# Editing a nanobody against an FKBP-type isomerase

The target was the FKBP-type peptidyl-prolyl cis-trans isomerase from Marinagarivorans algicola.

Target sequence: MTTHQYLLTLFGLIALTGCVSHPIANPTHQNQDAKTNLAFAEQYLAGVKLQPGTQVTDSGLAYRVLKTGYGCKPTADSDITIYYQAQLADGMKVVDSSYLRGRPDTYPLNQMIAAWREALPMMAEGSSWELYVPPHLAYGSQGAGRAIPPNAAMAFRIELLKAGTCAMQFKRG

Starting nanobody, numbered sequentially along the chain: QVQLQESGGGLVQPGGSLRLSCAASGSISGIKEIGWYRQPPGKQREWVATIDRDGDLDYADSVKGRFAISRDNAKNTVYLQMNDLKPEDTAVYYCNAFRGLMQSWGQGTQVTVSS

The predicted pose of the binder on its target:
Amino acid sequence: MTTHQYLLTLFGLIALTGCVSHPIANPTHQNQDAKTNLAFAEQYLAGVKLQPGTQVTDSGLAYRVLKTGYGCKPTADSDITIYYQAQLADGMKVVDSSYLRGRPDTYPLNQMIAAWREALPMMAEGSSWELYVPPHLAYGSQGAGRAIPPNAAMAFRIELLKAGTCAMQFKRG
Amino acid sequence: QVQLQESGGGLVQPGGSLRLSCAASGSISGIKEIGWYRQPPGKQREWVATIDRDGDLDYADSVKGRFAISRDNAKNTVYLQMNDLKPEDTAVYYCNAFRGLMQSWGQGTQVTVSS
């Protein structure tokens, strides 16, 4: 018992050794965020899948149809014209928005994230969808620049204004 | 579309240096950030360094103090100076440009640090 009090003094020295690897080590911001973000992403996607009206594809993409469209659907190689808002699911931080720019944007679909490459060909021109995107269908463990941290789940609102080169698949002479 | 071409990879001894270049061409207006990523043998691609439009820099902890990212706007080229190279720096190094939500990737350049 008396050595216990002396061991408390030695315990302080051991704690200093143990603390060197954790509090002083400043692991890359992306590595710490990667673990935390993955856990949050799994919880977020599990929650949205329980909401009424949410549909889930085999890839794990979740979505909700906000407005039905009647035009043609994009192909994998279409240049799509859209209004959109992109948010991190954690805190719903807006990372990009065509609404804030006040105009639509046109993108080559085959250069976008996997979630868009899957969802847009299912969307008719004139439709609006809300996407709930696990990290592996967005920017994955790498993230994208400063705006998208590692393993971030994302949410998108997309209004499809022009489906692009769908004419070869949906137009009849 | 943005095209990215990496160069400057090669074989180097531990403690040595290499300078990678990433030349950007095409629709480079609107690029928010250019970054370096690397893929070590048998591992996932990992972030290394980023320079944004304002010139703000960021580095992975594993390379801080050894690597330096810089930009030459006249040549539309981003550089990665890699000093004090270690065997664990062996990887294919990729350049990446982030524009809107679109990413563009280069073909990669091999860096090998001999043991």

All the structures and binding changes described here are a computational model's predictions, and none was observed in an experiment.

## 1. Glu33Gln/Phe98Trp

The first step, Glu33Gln/Phe98Trp, was predicted to weaken binding. It removed a negative charge from the binder's CDR1 loop and enlarged an aromatic ring in CDR3. Neither the starting nanobody nor this variant could be placed reliably on the target, so contacts could not explain the loss. The starting sequence remained the working design.

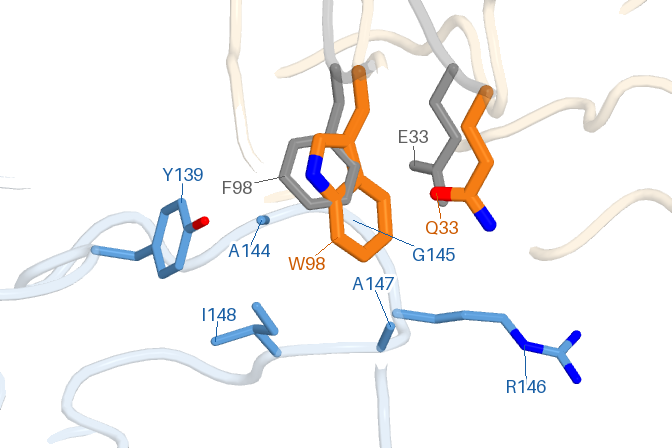
Phe98Trp and Glu33Gln near target Tyr139 and Ala144 to Ile148, with old side chains in gray, new ones in orange and target residues in blue. Here and below, any dashes link polar atoms that lie close in one sampled model; the description keeps to bonds found in a majority of the models.

## 2. Asp52Tyr/Leu101Phe

With Asp52Tyr/Leu101Phe, predicted binding weakened. Both edits introduced aromatic rings, replacing a short acid in CDR2 and a branched hydrophobic side chain in CDR3. The binder's position on the target stayed uncertain, and the pair was dropped with neither edit singled out as the cause.

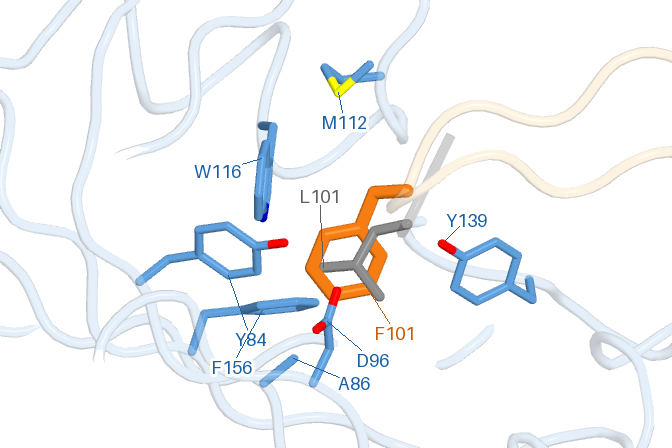
Leu101Phe among target residues including Tyr84, Met112, Trp116 and Phe156.

## 3. Leu101Pro/Met102Tyr

Leu101Pro/Met102Tyr left predicted binding about the same. Proline restricts the backbone, and tyrosine replaces a flexible chain with a rigid ring, so these neighbouring edits could have reshaped CDR3. No dependable binding geometry emerged, and neither was kept.

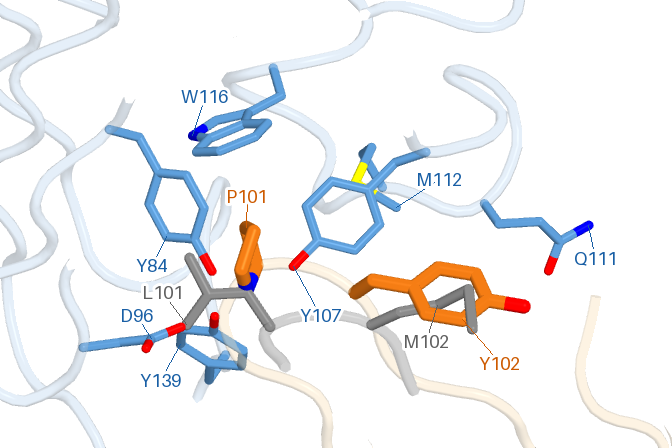
Leu101Pro and Met102Tyr with target Tyr84, Tyr107, Gln111, Met112 and Trp116.

## 4. Gly30Asp

The single edit Gly30Asp made little difference to predicted binding. It gave CDR1 a negative charge and less backbone freedom, but the model still could not settle on where the nanobody sat. Glycine stayed.

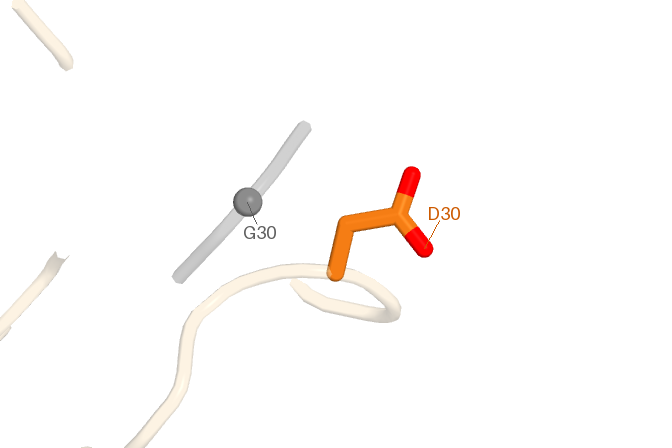
Gly30Asp, with the old binder laid onto the new pose and no target residue close enough to draw.

## 5. Asp56Thr

After Asp56Thr, predicted binding was essentially unchanged. This CDR2 edit exchanged an acid for a small, neutral side chain with a hydroxyl group. The complex was too uncertain to assign a partner to either residue, and the edit was set aside.

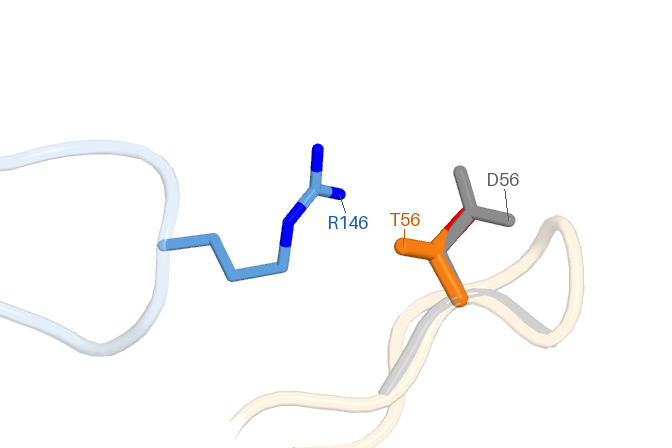
Asp56Thr near target Arg146, with the old binder laid onto the new pose.

## 6. Phe98Tyr/Leu101Glu

Together, Phe98Tyr/Leu101Glu were predicted to weaken binding. Both made hydrophobic CDR3 positions more polar, one through a hydroxyl and the other through a full charge. Such groups are costly to bury without partners, although no trustworthy structure showed whether that happened here. Neither edit was carried forward.

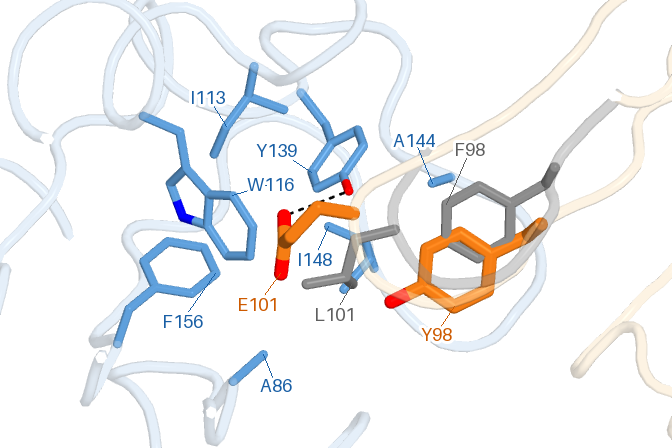
Leu101Glu and Phe98Tyr with target Ile113, Trp116, Tyr139, Ile148 and Phe156.

## 7. Leu57Ile/Gln103Asn

Leu57Ile/Gln103Asn weakened binding in the prediction. These were conservative edits, moving a side-chain branch closer to the backbone in CDR2 and shortening an amide side chain by one carbon in CDR3. With the binder's placement unresolved, the loss had no clear structural explanation, and the pair was discarded.

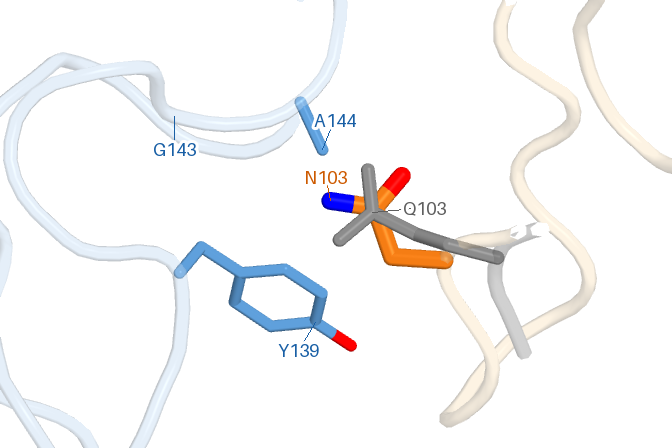
Gln103Asn beside target Tyr139, Gly143 and Ala144.

## 8. Asp52Val/Ser104Asn

Asp52Val/Ser104Asn was predicted to leave binding much as it was. A CDR2 acid became a small hydrophobic residue, and a CDR3 hydroxyl became an amide. Again there was no reliable interface to inspect, and the starting nanobody was still the working design.

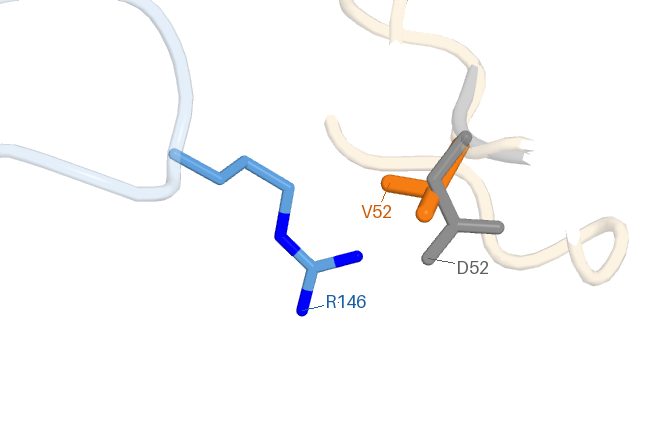
Asp52Val near target Arg146, with the old binder laid onto the new pose.

## 9. Lys32Val

The single edit Lys32Val was predicted to strengthen binding greatly. For the first time the nanobody took up a well-defined position, with its new Val32 in CDR1 resting against Asp96 on a target strand.

A lysine might seem the natural neighbour for an aspartate, but opposite charges help only when the geometry lets them pair. Lysine is long, flexible and costly to take out of water, so a compact, uncharged side chain may simply have fitted better against the strand. That remains an inference, since the lysine's own contacts were unknown. The gain did belong to this edit alone, and Val32 entered the working design.

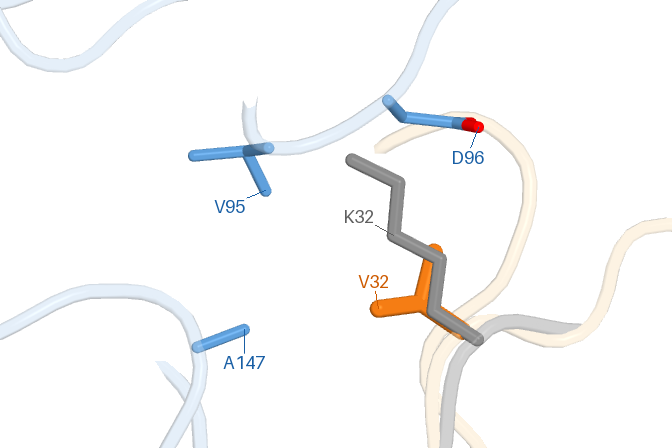
Lys32Val with target Val95, Asp96 and Ala147, the old binder laid onto the new pose.

## 10. Phe98Tyr/Arg99Gln

With Phe98Tyr/Arg99Gln, predicted binding weakened sharply. In the working design's CDR3, Phe98 lay against target Tyr139 and the loop residues Ala144, Ala147 and Ile148, while binder Arg99 formed a salt bridge with target Asp105.

The variant could no longer be placed with confidence. An added hydroxyl may have been too bulky or too polar for that largely hydrophobic patch, and glutamine could not supply the charge for the salt bridge. This step could not separate the two effects, and both edits were dropped.

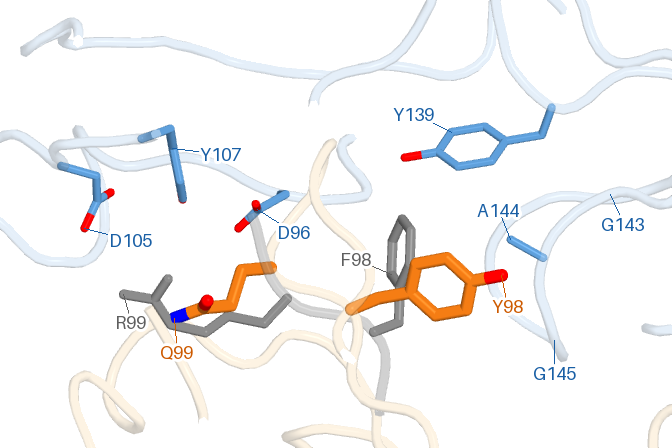
Phe98Tyr and Arg99Gln with target Asp105, Tyr107, Tyr139 and Ala144.

## 11. Val32Ile/Thr50Ile

Val32Ile/Thr50Ile had little effect on predicted binding. Binder Ile32 kept valine's contact with target Asp96 and also reached the neighbouring Val95. In CDR2, Thr50 had leaned on target Arg146, whereas Ile50 touched target Gly145.

Position 32 thus appeared to have room for a slightly larger branched side chain, although the pair brought no net benefit. The working design kept Val32 and Thr50.

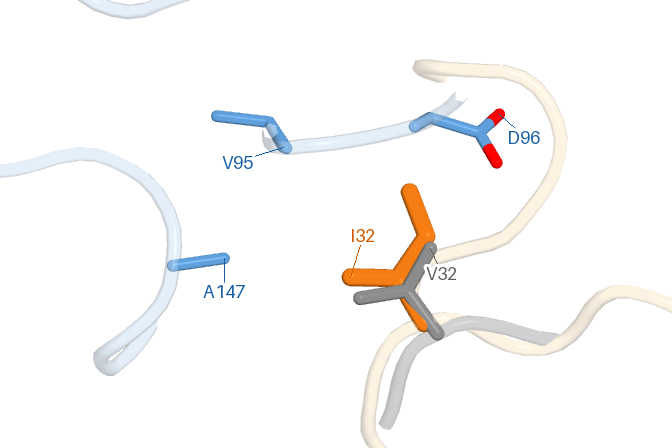
Val32Ile beside target Val95, Asp96 and Ala147.

## 12. Gly100Leu/Gln103Trp

Gly100Leu/Gln103Trp was predicted to weaken binding severely. Both original CDR3 residues had made only light contact: Gly100 grazed target Tyr84, Asp96, Tyr107 and Met112, and binder Gln103 brushed the target loop at Ala144 and Gly145.

Light contact does not necessarily mean spare room. With both residues enlarged, the model lost its clear placement of the binder, perhaps because one or both side chains kept CDR3 from settling against the target. The pair was not kept.

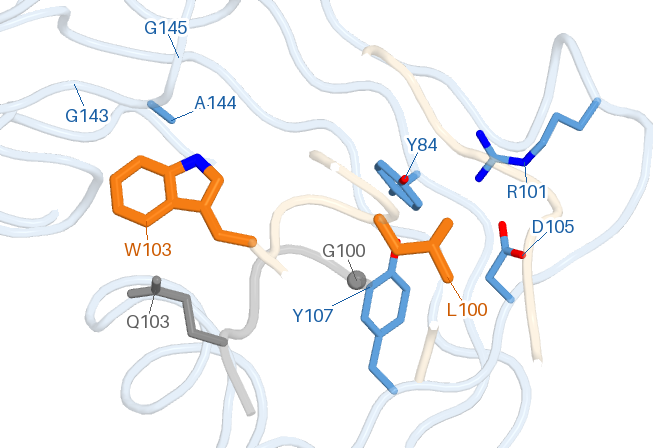
Gly100Leu and Gln103Trp with target Tyr84, Tyr107 and Gly143 to Gly145.

## 13. Gly100Ala/Leu101Phe

Gly100Ala/Leu101Phe was predicted to strengthen binding. Where glycine had only skimmed the surface, binder Ala100 packed against target Val95. Binder Leu101 had occupied a hydrophobic pocket formed by target Tyr84, Met112, Trp116 and Phe156. Phe101 kept the first three partners and met target Tyr107 in place of Phe156. Its backbone also changed partners, giving up a hydrogen bond to target Tyr139 for one with the backbone of target Ile113.

In CDR1, Ser29 gained hydrogen bonds to target Arg101 and Asp105, plus one from its backbone to target Tyr107. A phenyl ring plausibly suited the aromatic pocket, and alanine may have steadied the loop without crowding it, but neither edit could take sole credit. Leu101Phe had also been part of the losing pair in step 2, with a different partner and before Val32 was present. This time both edits joined the working design.

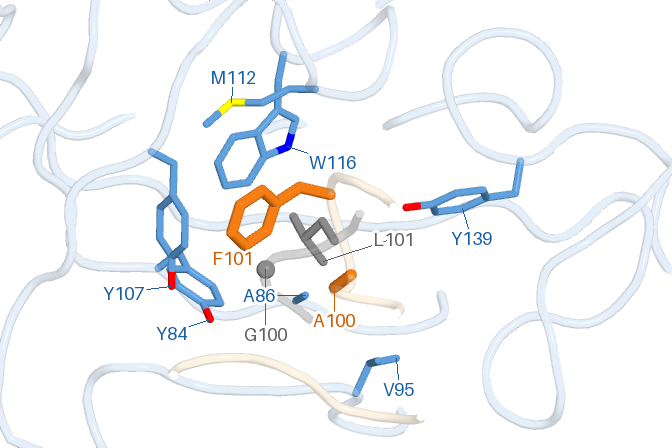
Leu101Phe and Gly100Ala with target Tyr84, Val95, Tyr107, Met112 and Trp116.

## 14. Gly30Asp/Phe98Leu

After Gly30Asp/Phe98Leu, predicted binding stayed about level. Binder Gly30 had been in glancing contact with target Tyr84, Asp96, Arg101 and Tyr107. Asp30 packed against that last tyrosine and hydrogen-bonded to it, but binder Ser29 lost the hydrogen bonds it had just gained.

In CDR3, Leu98 held on to target Tyr139 and Ala144 while letting go of Ala147 and Ile148. The gains and losses may have offset each other, a reminder that a new hydrogen bond has to be weighed against changes nearby. The working design stayed as it was.

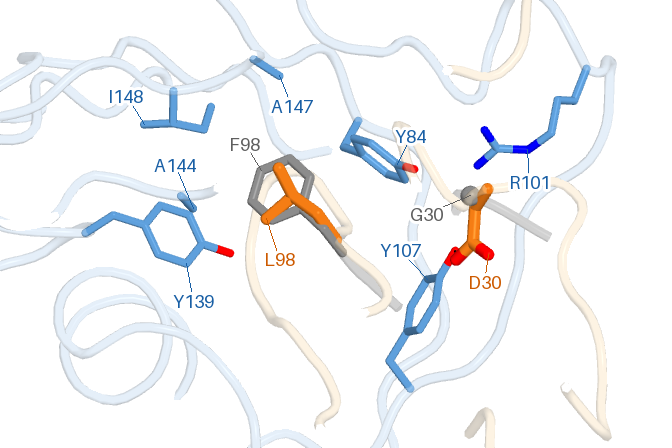
Phe98Leu and Gly30Asp with target Arg101, Tyr107, Tyr139, Ala144 and Ile148.

## 15. Leu57Gln/Ala100Trp

Leu57Gln/Ala100Trp greatly weakened predicted binding. Leu57 in CDR2 had only just reached target Arg146, while binder Ala100 had sat against target Val95. The variant had no reliable fit to the target.

Crowding by tryptophan seemed the likelier cause, since leucine at the same position had also accompanied a large loss in step 12. Each came with a second edit, however, so the size limit was only inferred. Leu57 and Ala100 were retained.

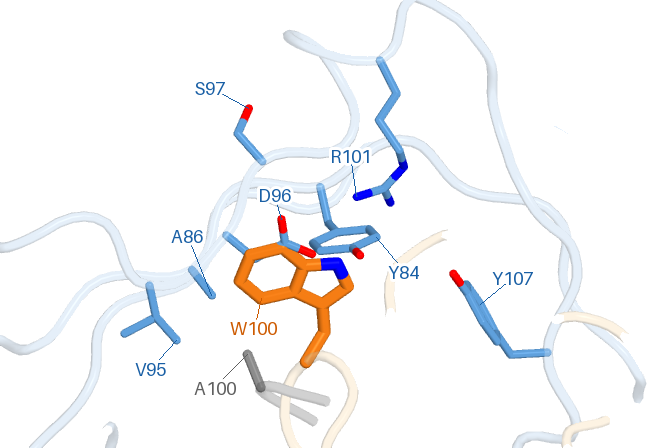
Ala100Trp with target Tyr84, Val95, Asp96 and Tyr107, the variant laid onto the earlier design's pose.

## 16. Phe98Val/Arg99Gln

With Phe98Val/Arg99Gln, binding was predicted to strengthen. Binder Val98 kept phenylalanine's contact with target Ala144 but lost those with Tyr139, Ala147 and Ile148. Binder Gln99 preserved arginine's backbone hydrogen bond to target Tyr139 and gave up its packing against target Tyr107.

Elsewhere, binder Ser27 came to rest on that Tyr107, and binder Gln1 gained a hydrogen bond to target Gln111. The binder's Ala100 and Met102 lost their packing with target Val95 and Pro108, respectively. These contacts did not readily explain the gain, though smaller side chains may have let the binder settle differently.

Arg99Gln had also featured in the large loss of step 10, which might point to Tyr98 as the problem there. Yet Arg99 had then formed a salt bridge that was already gone before this step, so replacing it may have become less costly. Both edits were kept.

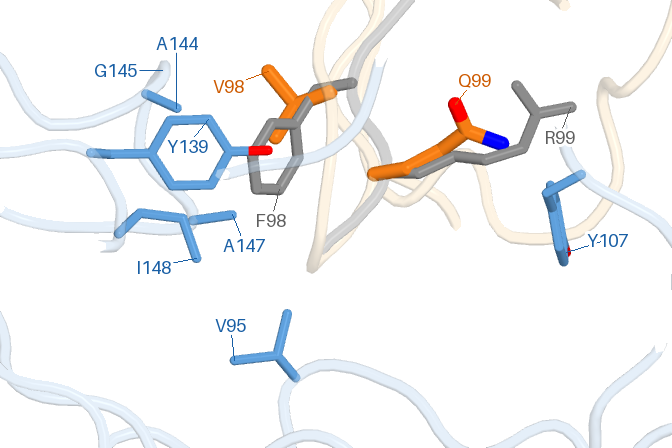
Phe98Val and Arg99Gln with target Tyr107, Tyr139, Ala144, Ala147 and Ile148.

## The resulting design

The best design overall carried Lys32Val/Phe98Val/Arg99Gln/Gly100Ala/Leu101Phe. It was predicted to bind far more strongly than the starting nanobody, through a confidently modelled interface.

Final sequence: QVQLQESGGGLVQPGGSLRLSCAASGSISGIVEIGWYRQPPGKQREWVATIDRDGDLDYADSVKGRFAISRDNAKNTVYLQMNDLKPEDTAVYYCNAVQAFMQSWGQGTQVTVSS

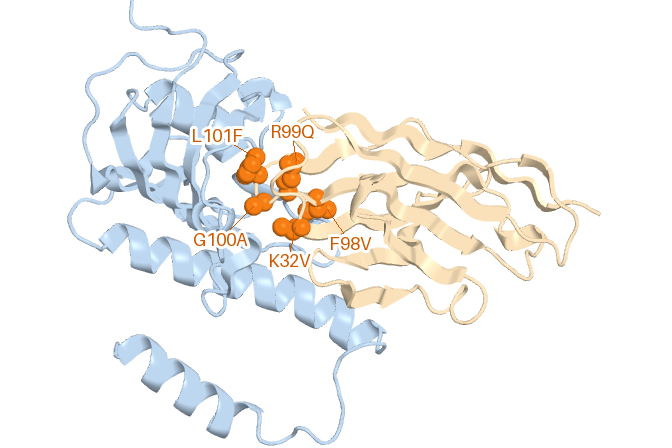
The whole final complex, with the target in pale blue, the binder in pale orange and side chains that differ from the start as orange spheres.

## What this target wants from a binder

The predictions most clearly favored a compact hydrophobic residue at binder position 32, against target Val95 and Asp96. Valine alone produced the large gain over lysine, and isoleucine appeared to be tolerated.

In CDR3, they favored a hydrophobic anchor at 101, with phenylalanine sitting among target Tyr84, Tyr107, Met112 and Trp116. Around it, the best combination had alanine at 100, a modest nonpolar side chain at 98 and glutamine at 99. The backbones of binder Gln99 and Met102 both hydrogen-bonded to target Tyr139.

Polar contacts completed the modelled interface, though their individual worth was not isolated. Binder Asp52 and Asp58 formed salt bridges with target Arg146, and binder Glu33 hydrogen-bonded to the backbone of that target loop. Binder Ser29 hydrogen-bonded to target Arg103, Asp105 and Tyr107. Binder Arg53 paired with target Asp96, although it also lay near the like charge of target Arg101.

The predictions argued against lysine at binder position 32. More tentatively, because the evidence came from paired edits, they also disfavored bulky residues at 100, tyrosine or tryptophan at 98, and a negative charge at 101.